Tuning a nanobody against a CopC domain protein

The starting design is a 120-residue nanobody that lies against the β-strands of a CopC domain-containing protein from Acetobacteraceae.

Target: MSSRYAFIRRGVFAAAFAALLAPGAASAHAMLHSSDPTDGATLSASPRALNLMFTEDCRVTALRLLDEGGREHQLRREGGRAASSRATATVATPLPPGAYRLEWRAMGDDGHVMSGAVRFAVNASR

Starting nanobody: QVQLQESGGGLVQAGGSLRLSCAASGRTSSIDLMAWFRQTPGKEREFVAAIEWNTGSILYADSVKGRLTISRGNAKNTVSLQMNVLKPDDTAVYYCAAATSLRRSDYDYWGQGTQVTVSS

This is the structural model for those sequences.
Amino acid sequence: MSSRYAFIRRGVFAAAFAALLAPGAASAHAMLHSSDPTDGATLSASPRALNLMFTEDCRVTALRLLDEGGREHQLRREGGRAASSRATATVATPLPPGAYRLEWRAMGDDGHVMSGAVRFAVNASR
Amino acid sequence: QVQLQESGGGLVQAGGSLRLSCAASGRTSSIDLMAWFRQTPGKEREFVAAIEWNTGSILYADSVKGRLTISRGNAKNTVSLQMNVLKPDDTAVYYCAAATSLRRSDYDYWGQGTQVTVSS
Repeated sequence: MSSRYAFIRRGVFAAAFAALLAPGAASAHAMLHSSDPTDGATLSASPRALNLMFTEDCRVTALRLLDEGGREHQLRREGGRAASSRATATVATPLPPGAYRLEWRAMGDDGHVMSGAVRFAVNASR
Repeated sequence: QVQLQESGGGLVQAGGSLRLSCAASGRTSSIDLMAWFRQTPGKEREFVAAIEWNTGSILYADSVKGRLTISRGNAKNTVSLQMNVLKPDDTAVYYCAAATSLRRSDYDYWGQGTQVTVSS
């Protein structure tokens, strides 16, 4: 009674675990390959543009540039909305000295969503 | 704290049409992206279509291009999936999903799903 029931329960758990442990393993995920500014960079002046390069074609669905106080700085996206391995945005108004975080979200052709951040700083003038 | 509710599923003959709807409620102003996924028994969940909320930009899976159309619904905070020329292979549970945060690598919210069955 109990042993046969336990085997069935354990088997179902194992099968469910296997299904959960192999989710989208066949899907390649686009990941951020590089950025300009490079993550962790300290710049001598405000960048005019921010560039992201991904390991695969993807569609960047959101870009937000935040400063240390949480204030969002405006960006203007460049290029079309088709899938691409790169995304570029123009910084609308020169950034004052300080630390910044570019938060990004991207979607692959399988609908998988990824996100991350690029951090950089702008130095004050000497 | 977004809730998603799908509707419009049902049984339809091959070659027929069906319109799914997904209504979002709660803190919907945070939604950036809404999508449809589907899942058949014994298979992994499959992307169908997505719409970027602020831009209206649309992406379709290759398997559904030209037959399925995602759009904003007539009611506030809704998306629709118009399904035409349906095939038995379109039989699945269809899920609505929403992404609302830049700090996650996945869709934040999911509906309970609506069954679509296409008979030959």

Residues are numbered sequentially along each chain, not by an antibody scheme. In CDR1, Asp32 forms a salt bridge with target Arg105. Leu33 and CDR2 cover target Met107 and Thr61, framework phenylalanines meet target Asp110 and Gly111, and CDR3 runs alongside target Val113 and Ser115. All structures and outcomes here are computed predictions, not measurements. Each variant is built on the current lead and compared with it.

1. Problem: Binder Ser105, in CDR3, grazes target Val113, Met114 and Ser115. Would changing serine 105 to aspartate strengthen binding? Solution: No, predicted binding stays about the same, and the lead stands. The aspartate finds no steady partner, but the serine probably contributes little in this pose.

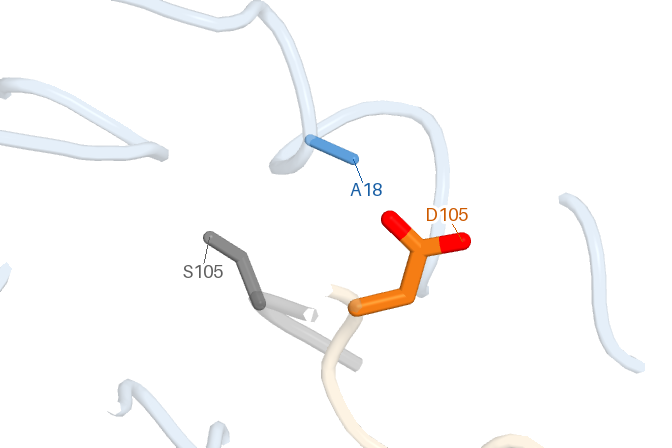
Serine 105 to aspartate near target Ala18, with the old side chain gray, the new one orange and target residues blue. Each close-up shows one of several predicted models, with close polar atoms joined by dashes; the description keeps to bonds found in a majority of the models.

2. Problem: Binder Tyr107, in CDR3, packs against target Val113 and hydrogen-bonds to the backbone of target Gly111. Does tyrosine 107 to leucine make a stronger or weaker candidate? Solution: Much weaker, the model suggests. No reliable pose emerges, plausibly because leucine lacks both the ring and the hydroxyl.

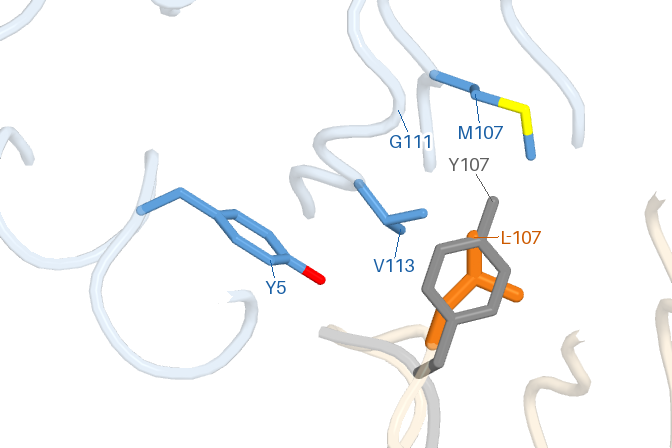
Tyrosine 107 to leucine, with target Met107, Gly111 and Val113.

3. Problem: Binder Ala99, in CDR3, brushes target Arg105. Would alanine 99 to arginine be worth keeping? Solution: No, predicted binding declines sharply, with no convincing placement. A long, positive side chain probably crowds and repels the target's arginine.

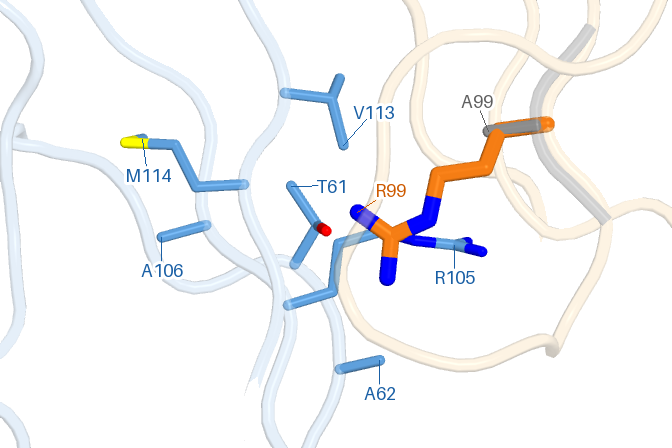
Alanine 99 to arginine, with target Arg105, Val113 and Met114.

4. Problem: Binder Asp32 pairs with target Arg105. Does aspartate 32 to serine bind more tightly than the lead? Solution: No, about as tightly in the model, so the lead stays. Serine hydrogen-bonds to that arginine, and the pose shifts so that binder Glu52 forms a salt bridge with it, perhaps compensating.

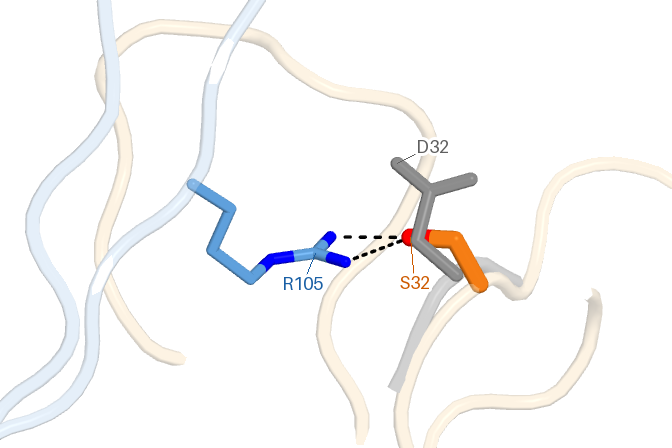
Aspartate 32 to serine, with target Arg105.

5. Problem: In the binder's CDR2, Ser57 skims target Arg59 and Arg81, and Leu59 rests on target Met107; in CDR3, Arg103 grazes target Ser115. What are serine 57 to isoleucine, leucine 59 to isoleucine and arginine 103 to glutamine likely to do to binding? Solution: Likely enhance it, and this variant becomes the lead. In a shifted pose, both isoleucines pack against target Thr61, Ile59 also covers target Arg59 and Met107, and Gln103 hydrogen-bonds to target Glu103. Fuller nonpolar packing may help, but no single substitution can be credited.

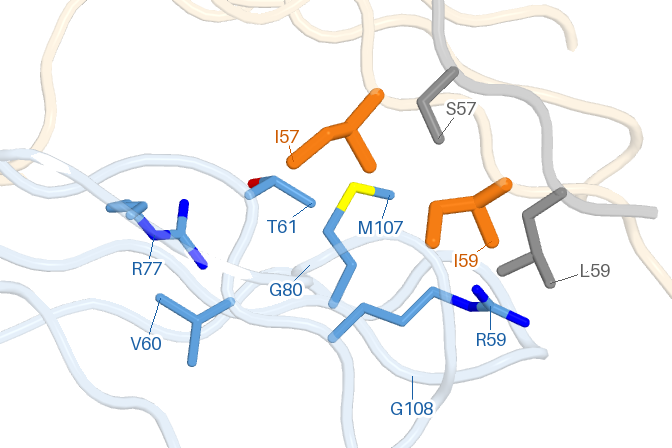
Serine 57 and leucine 59 to isoleucine, with target Arg59, Thr61 and Met107.

6. Problem: Binder Asp32 now pairs with target Arg64. How would aspartate 32 to alanine affect complex formation? Solution: It is predicted to be strongly disfavoured, leaving no dependable pose. Alanine offers neither a charge nor a side-chain hydrogen bond, which the nearby arginines seem to need.

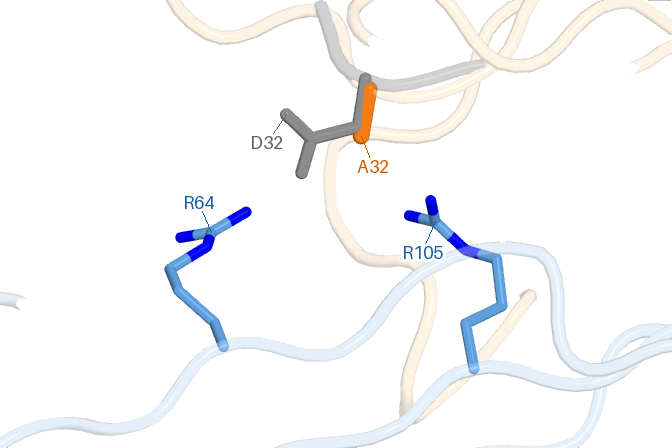
Aspartate 32 to alanine, with target Arg64 and Arg105.

7. Problem: Binder Ile57 and Ile59 cover target Thr61. Leu102, in CDR3, packs against target Ala62, Arg64, Glu103 and Arg105, and its backbone bonds to target Ser115. Would isoleucine 57 to serine, isoleucine 59 to leucine and leucine 102 to proline strengthen binding? Solution: No, it is predicted to weaken. The pose moves, both reverted positions leave target Thr61, and proline, which has no backbone NH, makes only glancing contact. Any of these losses could be responsible.

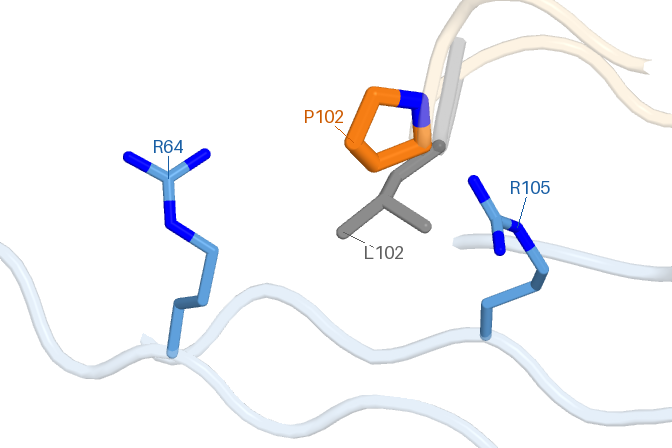
Leucine 102 to proline, with target Arg64 and Arg105.

8. Problem: Binder Thr55, in CDR2, hydrogen-bonds to the backbone of target Thr61. Is threonine 55 to tyrosine a stronger or weaker candidate? Solution: Stronger, by prediction, and it takes the lead. Tyrosine lies against target Arg77, and its backbone bonds to target Arg81. Aromatic rings suit arginine's flat guanidinium group, which may outweigh binder Glu52 losing its polar contacts.

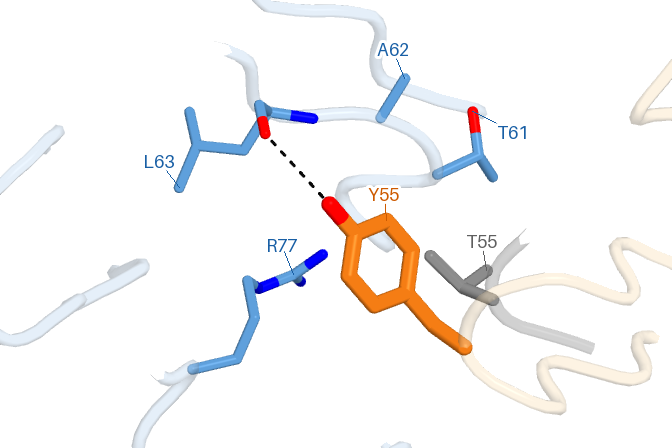
Threonine 55 to tyrosine, with target Thr61, Ala62, Leu63 and Arg77.

9. Problem: Binder Glu52, in CDR2, rests on target Thr61. Would glutamate 52 to aspartate be worth keeping? Solution: Yes, predicted binding improves, making this the lead. Aspartate keeps the contact, while binder Asn54 and Ser101 gain hydrogen bonds to target Thr61 and Arg105, respectively. The shorter side chain may let the loops settle better.

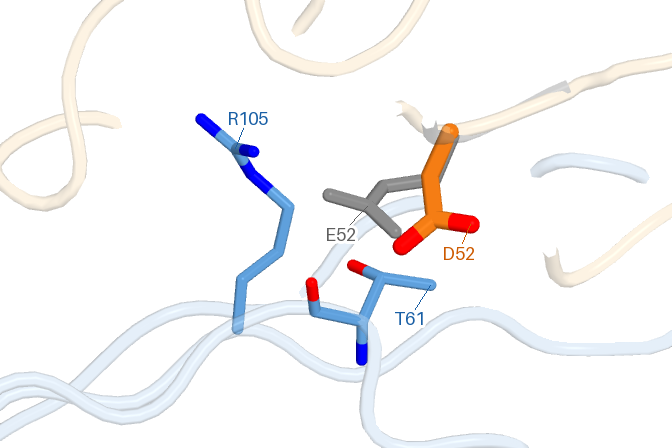
Glutamate 52 to aspartate, with target Thr61 and Arg105.

10. Problem: Binder Leu33 touches target Met107, and Gly56 skims target Arg81. Tyr55 now packs against target Thr61, Ala62 and Arg77 and bonds to the backbone of target Leu63. Does combining leucine 33 to valine, tyrosine 55 to aspartate and glycine 56 to alanine tighten binding? Solution: No, modelled binding is far looser. Valine and alanine keep their predecessors' contacts, but aspartate hardly reaches the target. The missing ring is the likeliest cause, though it is not isolated here.

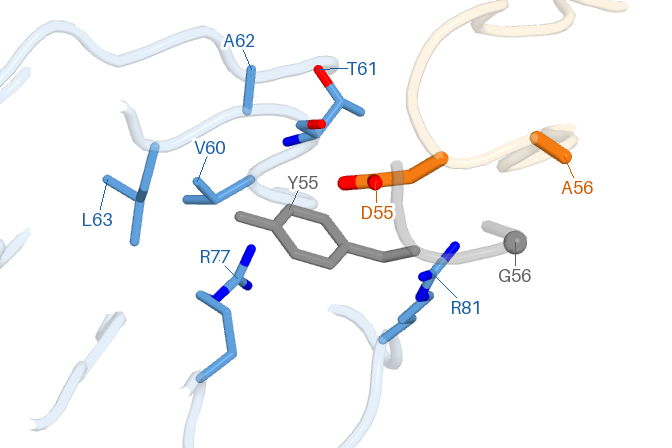
Tyrosine 55 to aspartate and glycine 56 to alanine, with target Thr61, Arg77 and Arg81.

11. Problem: Binder Tyr107 still holds target Gly111 and Val113. What is tyrosine 107 to asparagine likely to do to binding? Solution: Likely diminish it greatly. Asparagine makes no lasting contact, the pose shifts, and binder Arg104 and Ser105 lose their bonds to target Ser115. With leucine also falling short, the tyrosine appears to anchor CDR3.

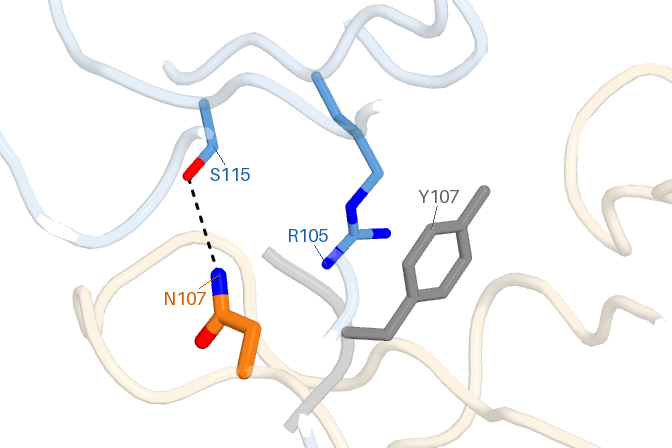
Tyrosine 107 to asparagine, with target Arg105 and Ser115.

12. Problem: Binder Ser105 now packs against target Met114 and bonds to the backbone of target Ser115. How would serine 105 to isoleucine affect complex formation? Solution: It is predicted to be heavily disfavoured. Isoleucine has no hydroxyl and only brushes the strand. This position tolerated aspartate earlier, but seems to matter more now that the serine is engaged.

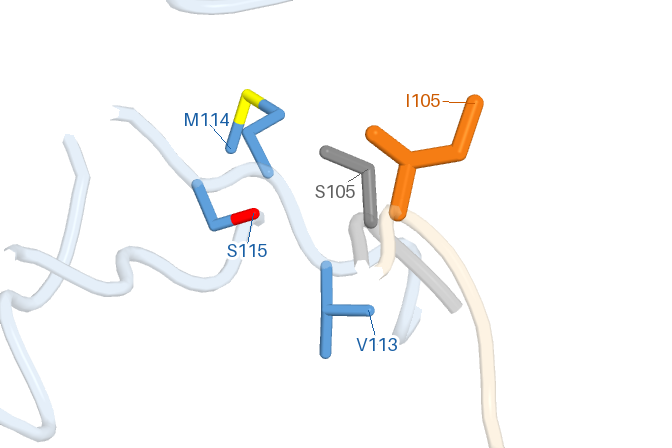
Serine 105 to isoleucine, with target Val113, Met114 and Ser115.

13. Problem: Binder Asp32 is again paired with target Arg105. Would aspartate 32 to serine strengthen binding in this lead? Solution: No, it is expected to weaken. A hydrogen bond replaces the salt bridge, as before, but this time no substitute bridge appears. That may be why the once neutral substitution now has a cost.

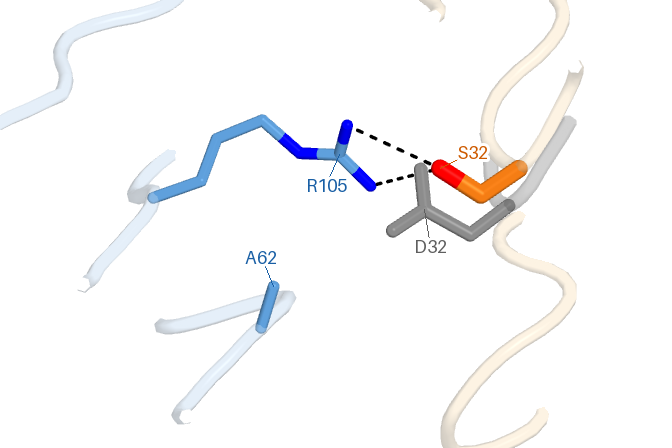
Aspartate 32 to serine, with target Ala62 and Arg105.

14. Problem: Binder Tyr55 spans target Thr61, Ala62, Leu63 and Arg77. Is tyrosine 55 to asparagine a stronger or weaker candidate? Solution: Far weaker, as modelled. Asparagine holds no stable contact, and neighbouring binder Asn54 and Ile57 lose contacts too. This lone substitution supports the idea that the ring steadies CDR2.

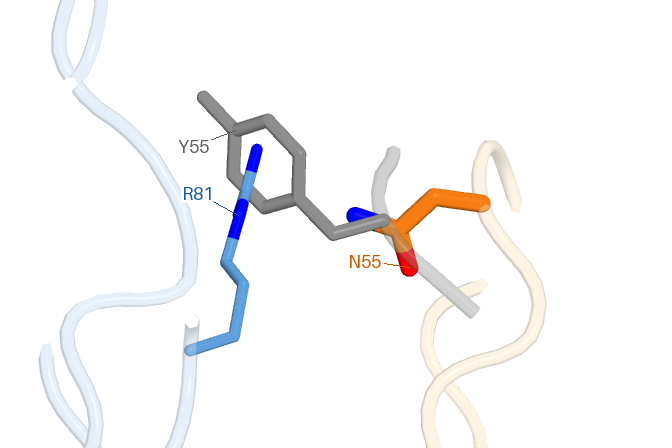
Tyrosine 55 to asparagine, with target Arg81.

15. Problem: Binder Asp52 touches target Thr61, Ile57 covers target Arg59, Thr61 and Arg81, and Ser105 holds target Met114 and Ser115. Would aspartate 52 to methionine, isoleucine 57 to valine and serine 105 to arginine be worth keeping? Solution: No, predicted binding drops steeply. Methionine keeps its contact, but valine reaches only target Arg59, the new arginine merely grazes the target, and the pose shifts. The substitutions' effects cannot be separated.

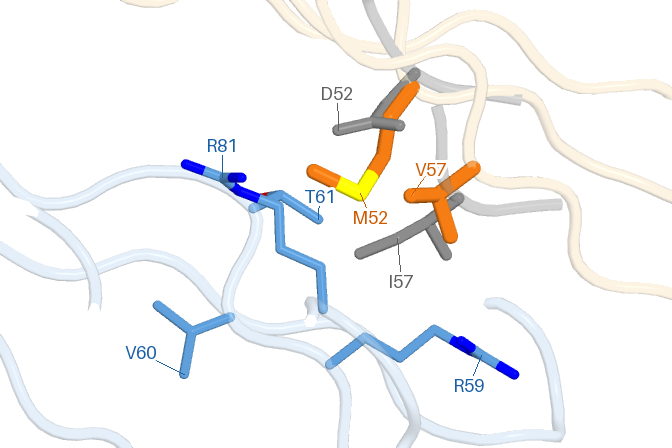
Aspartate 52 to methionine and isoleucine 57 to valine, with target Arg59, Thr61 and Arg81.

16. Problem: Binder Ser101, in CDR3, bonds through its backbone to target Arg105. Does serine 101 to lysine bind more tightly than the lead? Solution: No, less tightly in the model. The backbone bond survives, and the contacts offer no clear explanation, though lysine may be repelled by the arginine.

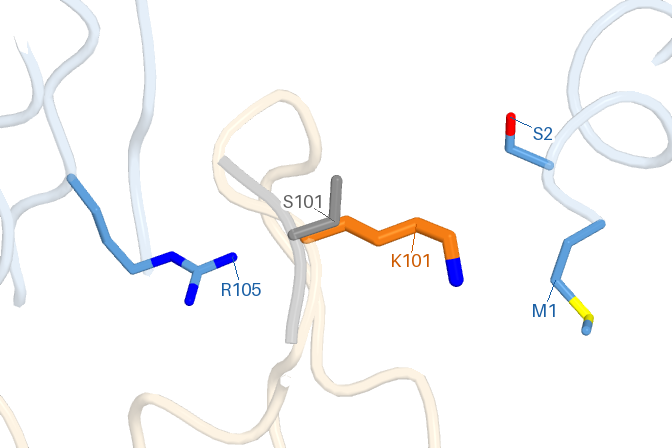
Serine 101 to lysine, with target Met1, Ser2 and Arg105.

The best design is variant 9, which carries Asp52, Tyr55, Ile57, Ile59 and Gln103. It has a confidently modelled interface and is predicted to bind far better than the start.

Final nanobody: QVQLQESGGGLVQAGGSLRLSCAASGRTSSIDLMAWFRQTPGKEREFVAAIDWNYGIIIYADSVKGRLTISRGNAKNTVSLQMNVLKPDDTAVYYCAAATSLQRSDYDYWGQGTQVTVSS

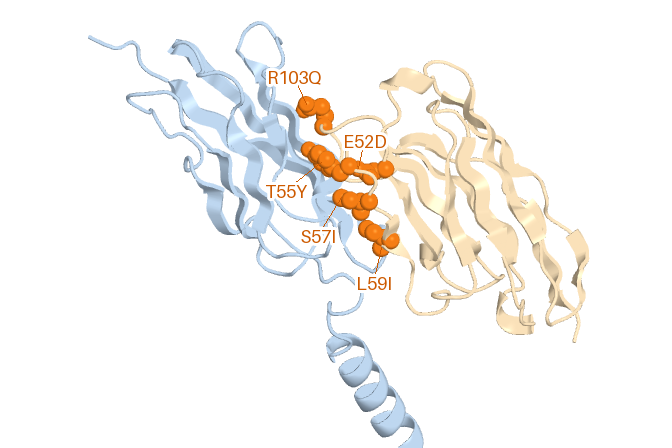
The final complex, with the target pale blue, the binder pale orange and side chains that differ from the start as orange spheres.

What does this target want? The predictions favor binder tyrosines at 55, against target Arg77, and at 107, against target Gly111 and Val113. They favor aspartate at 32 to pair with target Arg105, aspartate over glutamate at 52, and a small serine at 105 beside target Ser115. Nonpolar binder residues Leu33, Phe47, Ile57, Ile59 and Leu102 cover the surface around target Thr61, Ala62 and Met107, though none is tested alone. Avoid replacing either tyrosine with a smaller residue, removing the charge at 32, adding bulk at 105, or placing positive side chains at 99 or 101 on this arginine-rich face.